# Mutating a nanobody against a Ferrovibrio heavy metal-associated domain

The target is a heavy metal-associated domain-containing protein from Ferrovibrio.

Target sequence: MYVLSIEGMTCEACKRAISTAIGLAAPGIPFEVDLARNQVRFNALPTTAQATVRNAIRDAGYGILETGSR

Starting nanobody, numbered sequentially rather than by an antibody scheme: QVQLQESGGGLVQAGSSLRLACAATGSVSSILITGWYRQAPGKQRGMVAIILKGGTAFYADSVKGRFTISRDNAKNTVYLQMNSLKPEDTATYYCHALAVSSRSPSGKAEDYWGQGTQVTVSS

All structures and outcomes here are computed predictions, and none has been confirmed by experiment.

## L52K, K53L and L98Q

Together, L52K, K53L and L98Q are predicted to be damaging, so the starting nanobody remains the running best. Its Leu52 rests against target Ala21, Ala56 and Asp59, and its Leu98 against target Arg16 and Ala17. The mutant cannot be placed reliably, but polar replacements plausibly suit these alanine-rich helices poorly.

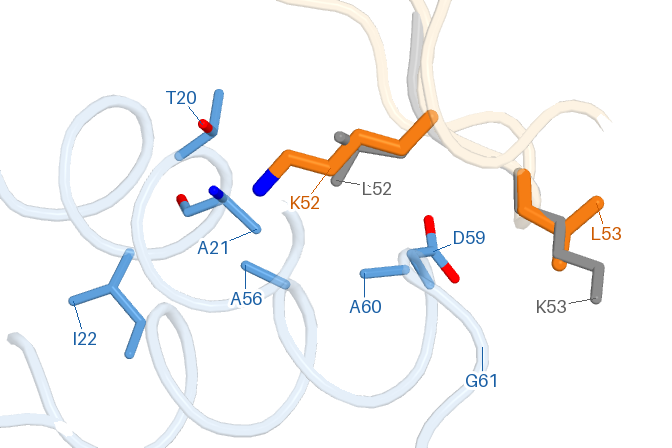
L52K and K53L overlaid on the earlier pose near target Ala21, Ala56 and Asp59, with old side chains gray, new ones orange and target residues blue. These views use one predicted model apiece and draw its polar contacts as dashes; the text goes by what most predictions agree on, which may be fewer bonds.

## I33K, L52I, G54Q and L98Y

The prediction for I33K, L52I, G54Q and L98Y is severely damaging. In the running best, Ile33 meets target Ala17 and Thr20, while binder Gly54 forms a backbone hydrogen bond with target Asp59. The new arrangement is uncertain; lysine may bury a charge, and glutamine may strain the loop.

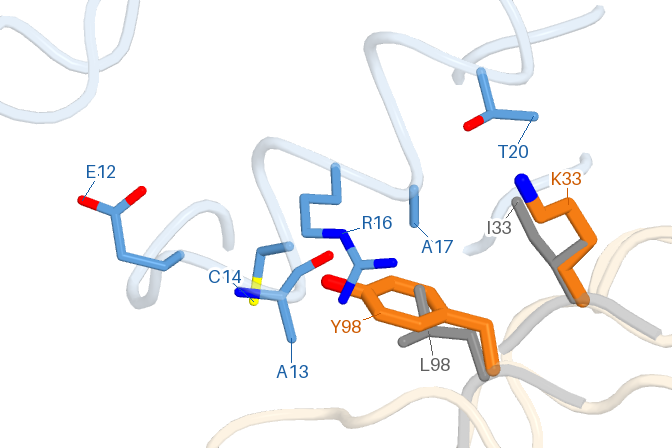
L98Y and I33K superimposed on the earlier pose, near target Arg16, Ala17 and Thr20.

## I33F, F58E and L98I

Combining I33F, F58E and L98I is predicted to be highly damaging. Binder Phe58 originally covers target Leu24 and Ala25. Glutamate would be a poor partner for that nonpolar patch, although no dependable structure emerges to separate its effect from the other mutations.

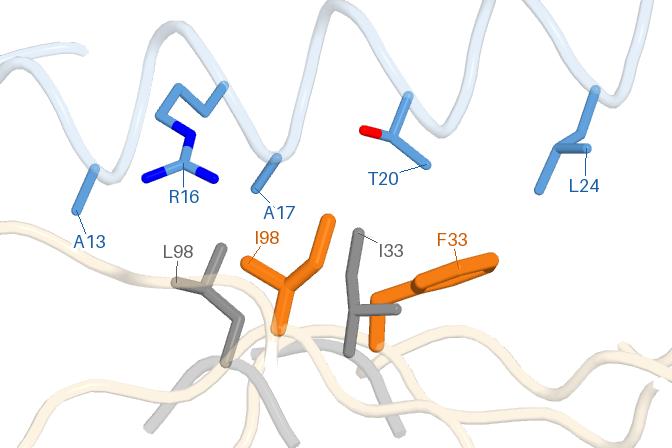
L98I and I33F beside target Arg16, Ala17 and Thr20.

## I50M, K53H, F58L and A109W

A design with I50M, K53H, F58L and A109W is expected to be very damaging. Binder Ile50 and Phe58 normally share target Leu24, and binder Ala109 sits against target Ala13. Tryptophan may be too large for that spot, though the mutant's position is unresolved.

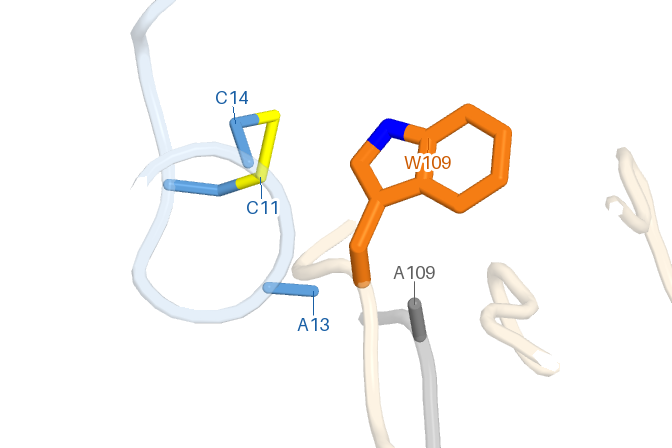
A109W near target Cys11, Ala13 and Cys14.

## L32V and R103G

L32V with R103G is predicted to be strongly advantageous, and both enter the running best. Binder Leu32 lay against target Ala13 and Ala17, whereas the shorter valine only grazes Ala17 and Ala60. Binder Val100 gains contact with target Ala13, while binder Ile33 and Leu52 lose target Ala17 and Ala21, respectively.

Neither residue at binder position 103 touches the target consistently, and the contacts do not explain so large a gain. Glycine might let the CDR3 loop settle differently, but its effect is not isolated.

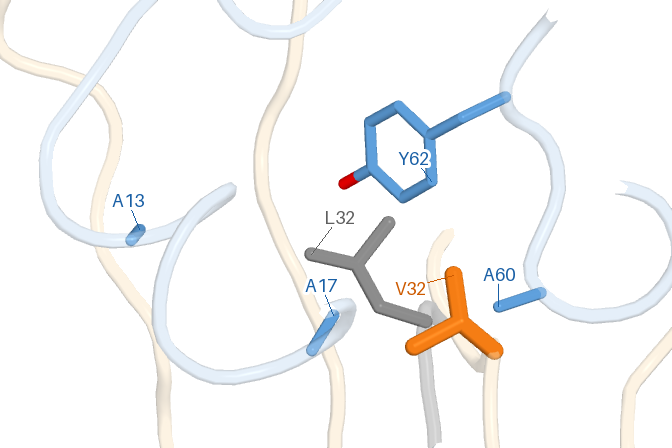
L32V among target Ala13, Ala17, Ala60 and Tyr62.

## L52M and K53L

Against the new running best, L52M and K53L are predicted to be severely damaging. Binder Leu52 had contacted target Ala56 and Asp59, with binder Lys53 bonding to the Asp59 backbone. No trustworthy placement remains. Methionine may fit less snugly, and losing lysine removes a positive charge near an acidic residue.

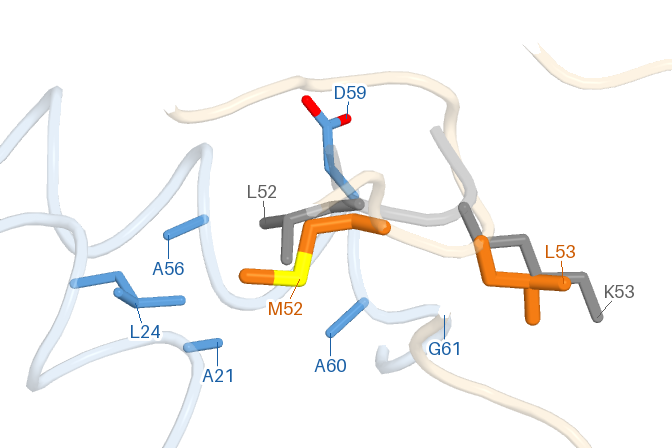
L52M and K53L facing target Ala56, Asp59 and Ala60.

## F58Y and L98E

Pairing F58Y with L98E has a strongly damaging predicted effect. Glutamate brings a charge to where binder Leu98 touched target Ala17, and tyrosine adds a hydroxyl to the ring beside target Leu24 and Ala25. Either group could be costly to shield from water, though the resulting geometry is uncertain.

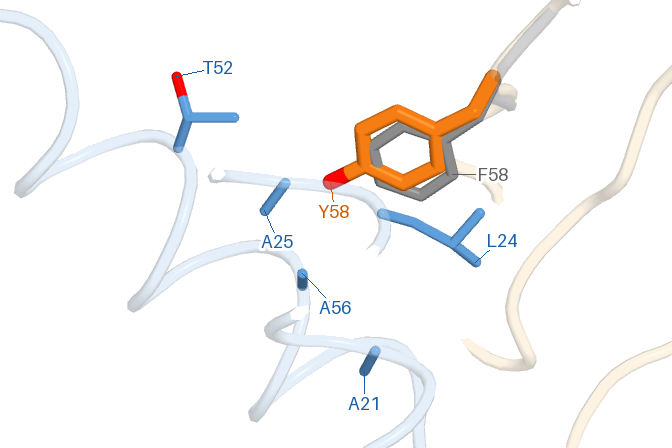
F58Y overlaid on the earlier pose beside target Leu24 and Ala25.

## I50L, L52V, L98V and P105I

I50L, L52V, L98V and P105I are together predicted to be very damaging. All the replacements are hydrophobic, yet the complex is no longer well defined. Valines may fall short of target Ala56 and Ala17, which binder Leu52 and Leu98 reached. Replacing binder Pro105, which skims target Thr10, Cys11 and Glu12, could also reshape CDR3.

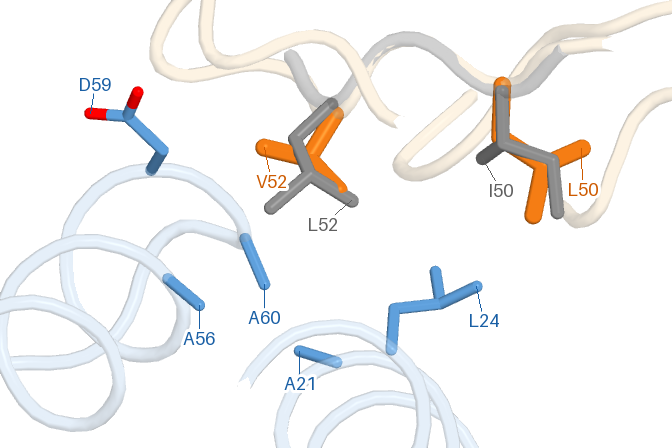
L52V and I50L mapped onto the earlier pose near target Leu24, Ala56 and Asp59.

## T56V, L98F and S104L

The design carrying T56V, L98F and S104L is predicted to be damaging. Binder Val56 keeps the backbone hydrogen bond and packing with target Asp59 but loses the bond made by threonine's hydroxyl. Binder Phe98 reaches target Arg16 as well as Ala17, and binder Val32 settles against target Ala60. Binder Leu104, like the serine, only brushes target Thr10 and Cys11. The lost hydrogen bond may outweigh the added packing.

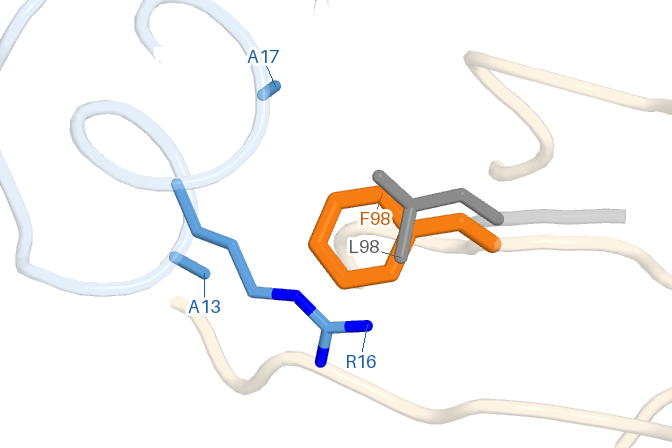
L98F against target Ala13, Arg16 and Ala17.

## G54N, P105V and A109F

Introducing G54N, P105V and A109F is expected to be highly damaging. Binder Ala109 had nestled against target Ala13 and Arg16, where phenylalanine may not fit, and asparagine could disturb the backbone bond from binder Gly54 to target Asp59. Without a reliable structure, both ideas are tentative.

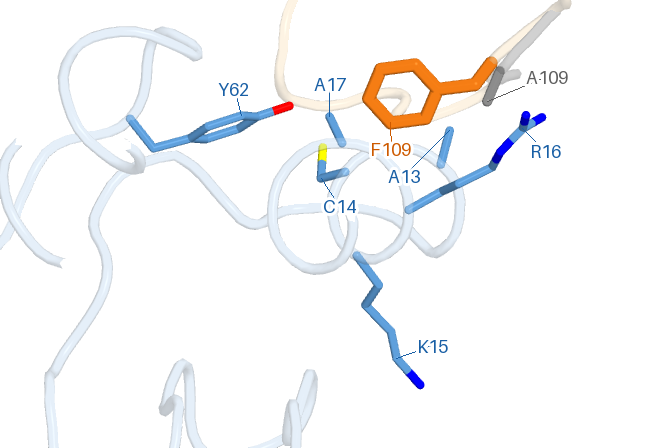
A109F superimposed on the earlier pose near target Ala13, Arg16 and Ala17.

## I33H, I50N, L52T and K53S

A severely damaging outcome is predicted for I33H, I50N, L52T and K53S. Binder Ile33, Ile50 and Leu52 had supplied nonpolar contacts to target Thr20, Leu24 and Ala56, respectively. Making them all more polar probably erodes the hydrophobic center of the interface, and the nanobody finds no convincing position.

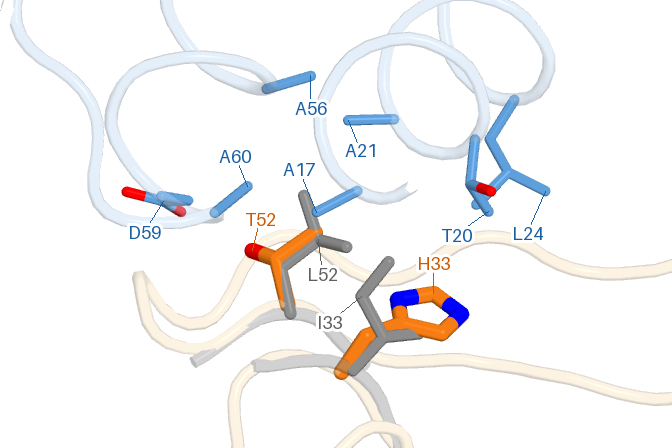
I33H and L52T overlaid on the earlier pose near target Thr20, Ala21 and Ala56.

## L52F, F58Y, G107I and D111K

L52F, F58Y, G107I and D111K are predicted to be strongly damaging as a set. Binder Asp111 had formed a salt bridge with target Arg16, which lysine would tend to repel. Added bulk at binder positions 52 and 107 might also crowd target Ala56 and Ala13, but the model is too uncertain to show this.

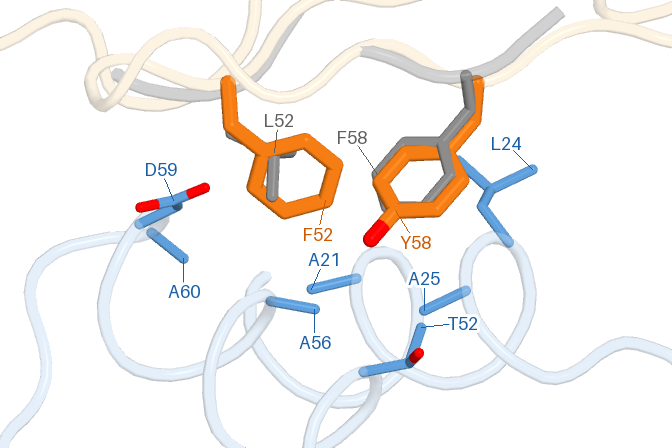
L52F and F58Y near target Leu24, Ala25, Ala56 and Asp59.

## V28T, V32L and K53R

The prediction for V28T, V32L and K53R is advantageous, making this design, which retains R103G, the running best. Restored binder Leu32 again lies against target Ala13 and Ala17. Binder Ile33 regains target Ala17, and binder Leu52 adds target Ala21 and Ala60. Binder Arg53 preserves the backbone bond to target Asp59, while binder position 28 still makes no lasting contact.

Fuller packing may explain the gain. It also suggests that R103G, rather than valine, drove the earlier improvement.

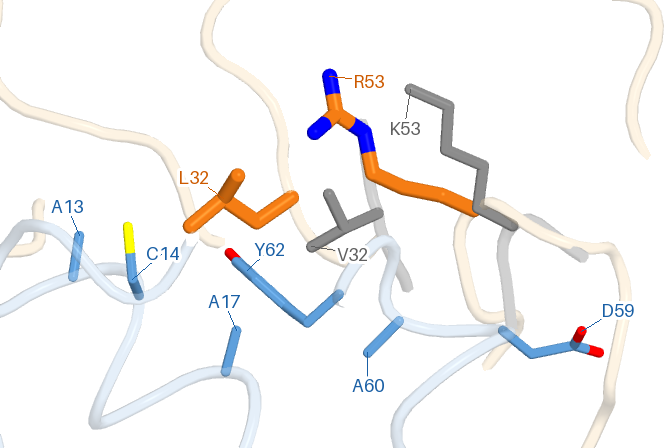
V32L and K53R with target Ala13, Ala17, Asp59 and Ala60.

## L32M and F58Y

Adding L32M and F58Y is predicted to be very damaging. Binder Met32 keeps target Ala17 but trades Ala13 for Tyr62, while binder Tyr58 still covers target Leu24 and Ala25. Elsewhere, binder Leu52 loses target Ala60, and binder Gly107 loses a backbone hydrogen bond with target Glu12. Either methionine's different shape or tyrosine's hydroxyl could be shifting the fit.

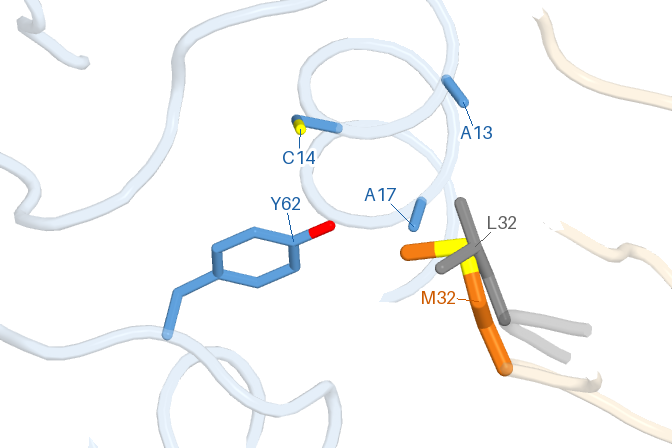
L32M among target Ala13, Cys14, Ala17 and Tyr62.

## L52Y, G54N and L98D

With L52Y, G54N and L98D, the expected effect is severely damaging. Binder Leu52 had fitted among target Ala21, Ala56, Asp59 and Ala60, a space probably too tight for tyrosine. Aspartate at binder position 98 might attract target Arg16, but gives up leucine's nonpolar surface against Ala17. The new contacts cannot be assigned with confidence.

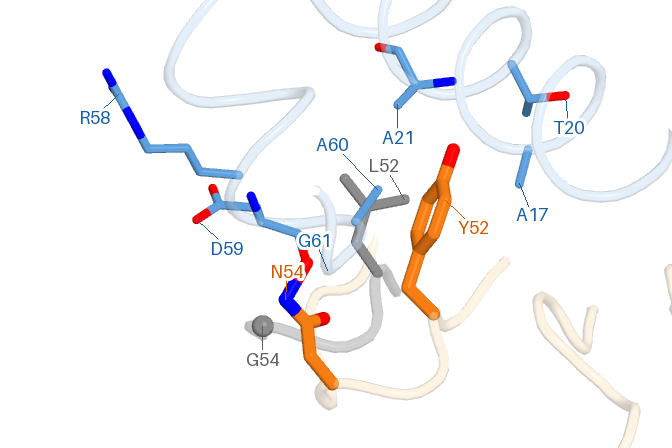
L52Y and G54N near target Ala21, Asp59 and Ala60.

## S102E, S106A, K108E and E110V

S102E, S106A, K108E and E110V are predicted to be advantageous, and all are carried forward. Binder Ala106 keeps serine's backbone hydrogen bond to target Glu12. Binder Glu108 rests against that same glutamate, whereas lysine only brushed it and target Ala13. Binder positions 102 and 110 make no persistent contact before or after.

Closer packing may help, but it brings like charges together, so the contacts explain the gain only partly.

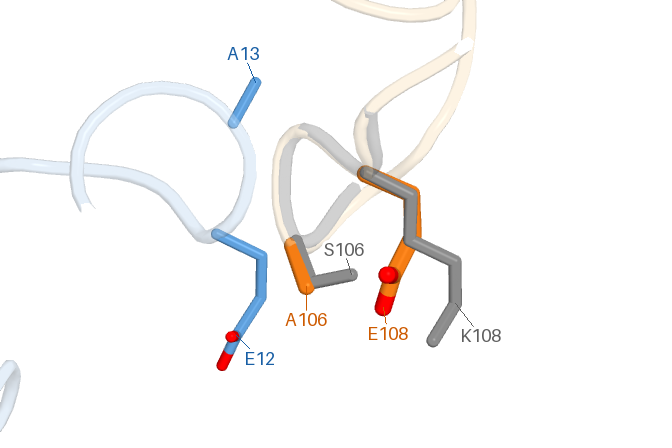
S106A and K108E beside target Glu12 and Ala13.

## The resulting nanobody

The best design overall carries V28T, K53R, S102E, R103G, S106A, K108E and E110V. Together they are predicted to be strongly advantageous over the start, with a confidently modelled interface.

Final sequence: QVQLQESGGGLVQAGSSLRLACAATGSTSSILITGWYRQAPGKQRGMVAIILRGGTAFYADSVKGRFTISRDNAKNTVYLQMNSLKPEDTATYYCHALAVSEGSPAGEAVDYWGQGTQVTVSS

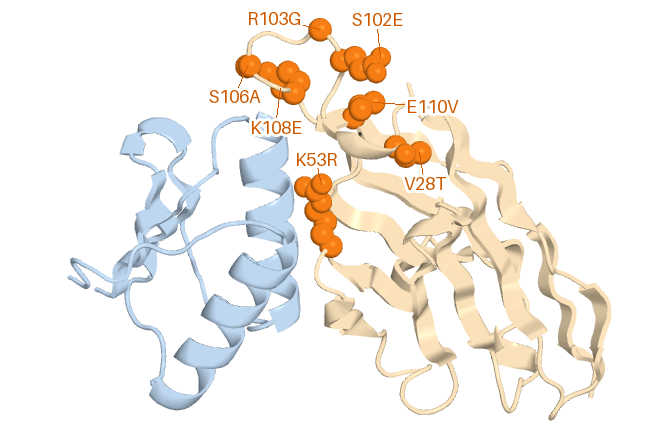
The final complex, with the target pale blue, the binder pale orange and side chains that differ from the start as orange spheres.

## What this target wants from a binder

The predictions favor closely fitted hydrophobic side chains against the target's alanine-rich helices. Binder Leu32, Ile33, Leu98, Val100 and the small Ala109 cover target Ala13, Arg16, Ala17 and Thr20. Binder Ile50 and Phe58 meet target Leu24, while binder Leu52 spans target Ala21, Ala56 and Ala60.

Polar contacts complete the site. Target Asp59 bonds to the backbones of binder Arg53 and Gly54 and to binder Thr56, including its hydroxyl. Target Glu12 bonds to the backbones of binder Ala106 and Gly107, and target Arg16 pairs with the binder's acidic Asp111. Every improved design also carries Gly103, so residues without steady contacts deserve attention.

The predictions disfavor designs that put polar groups in the hydrophobic center, replace binder Leu52, Phe58 or Leu98 even conservatively, enlarge binder Gly54 or Ala109, or reverse the charge of binder Asp111. Because mutations always come in groups here, each single-position preference remains an inference.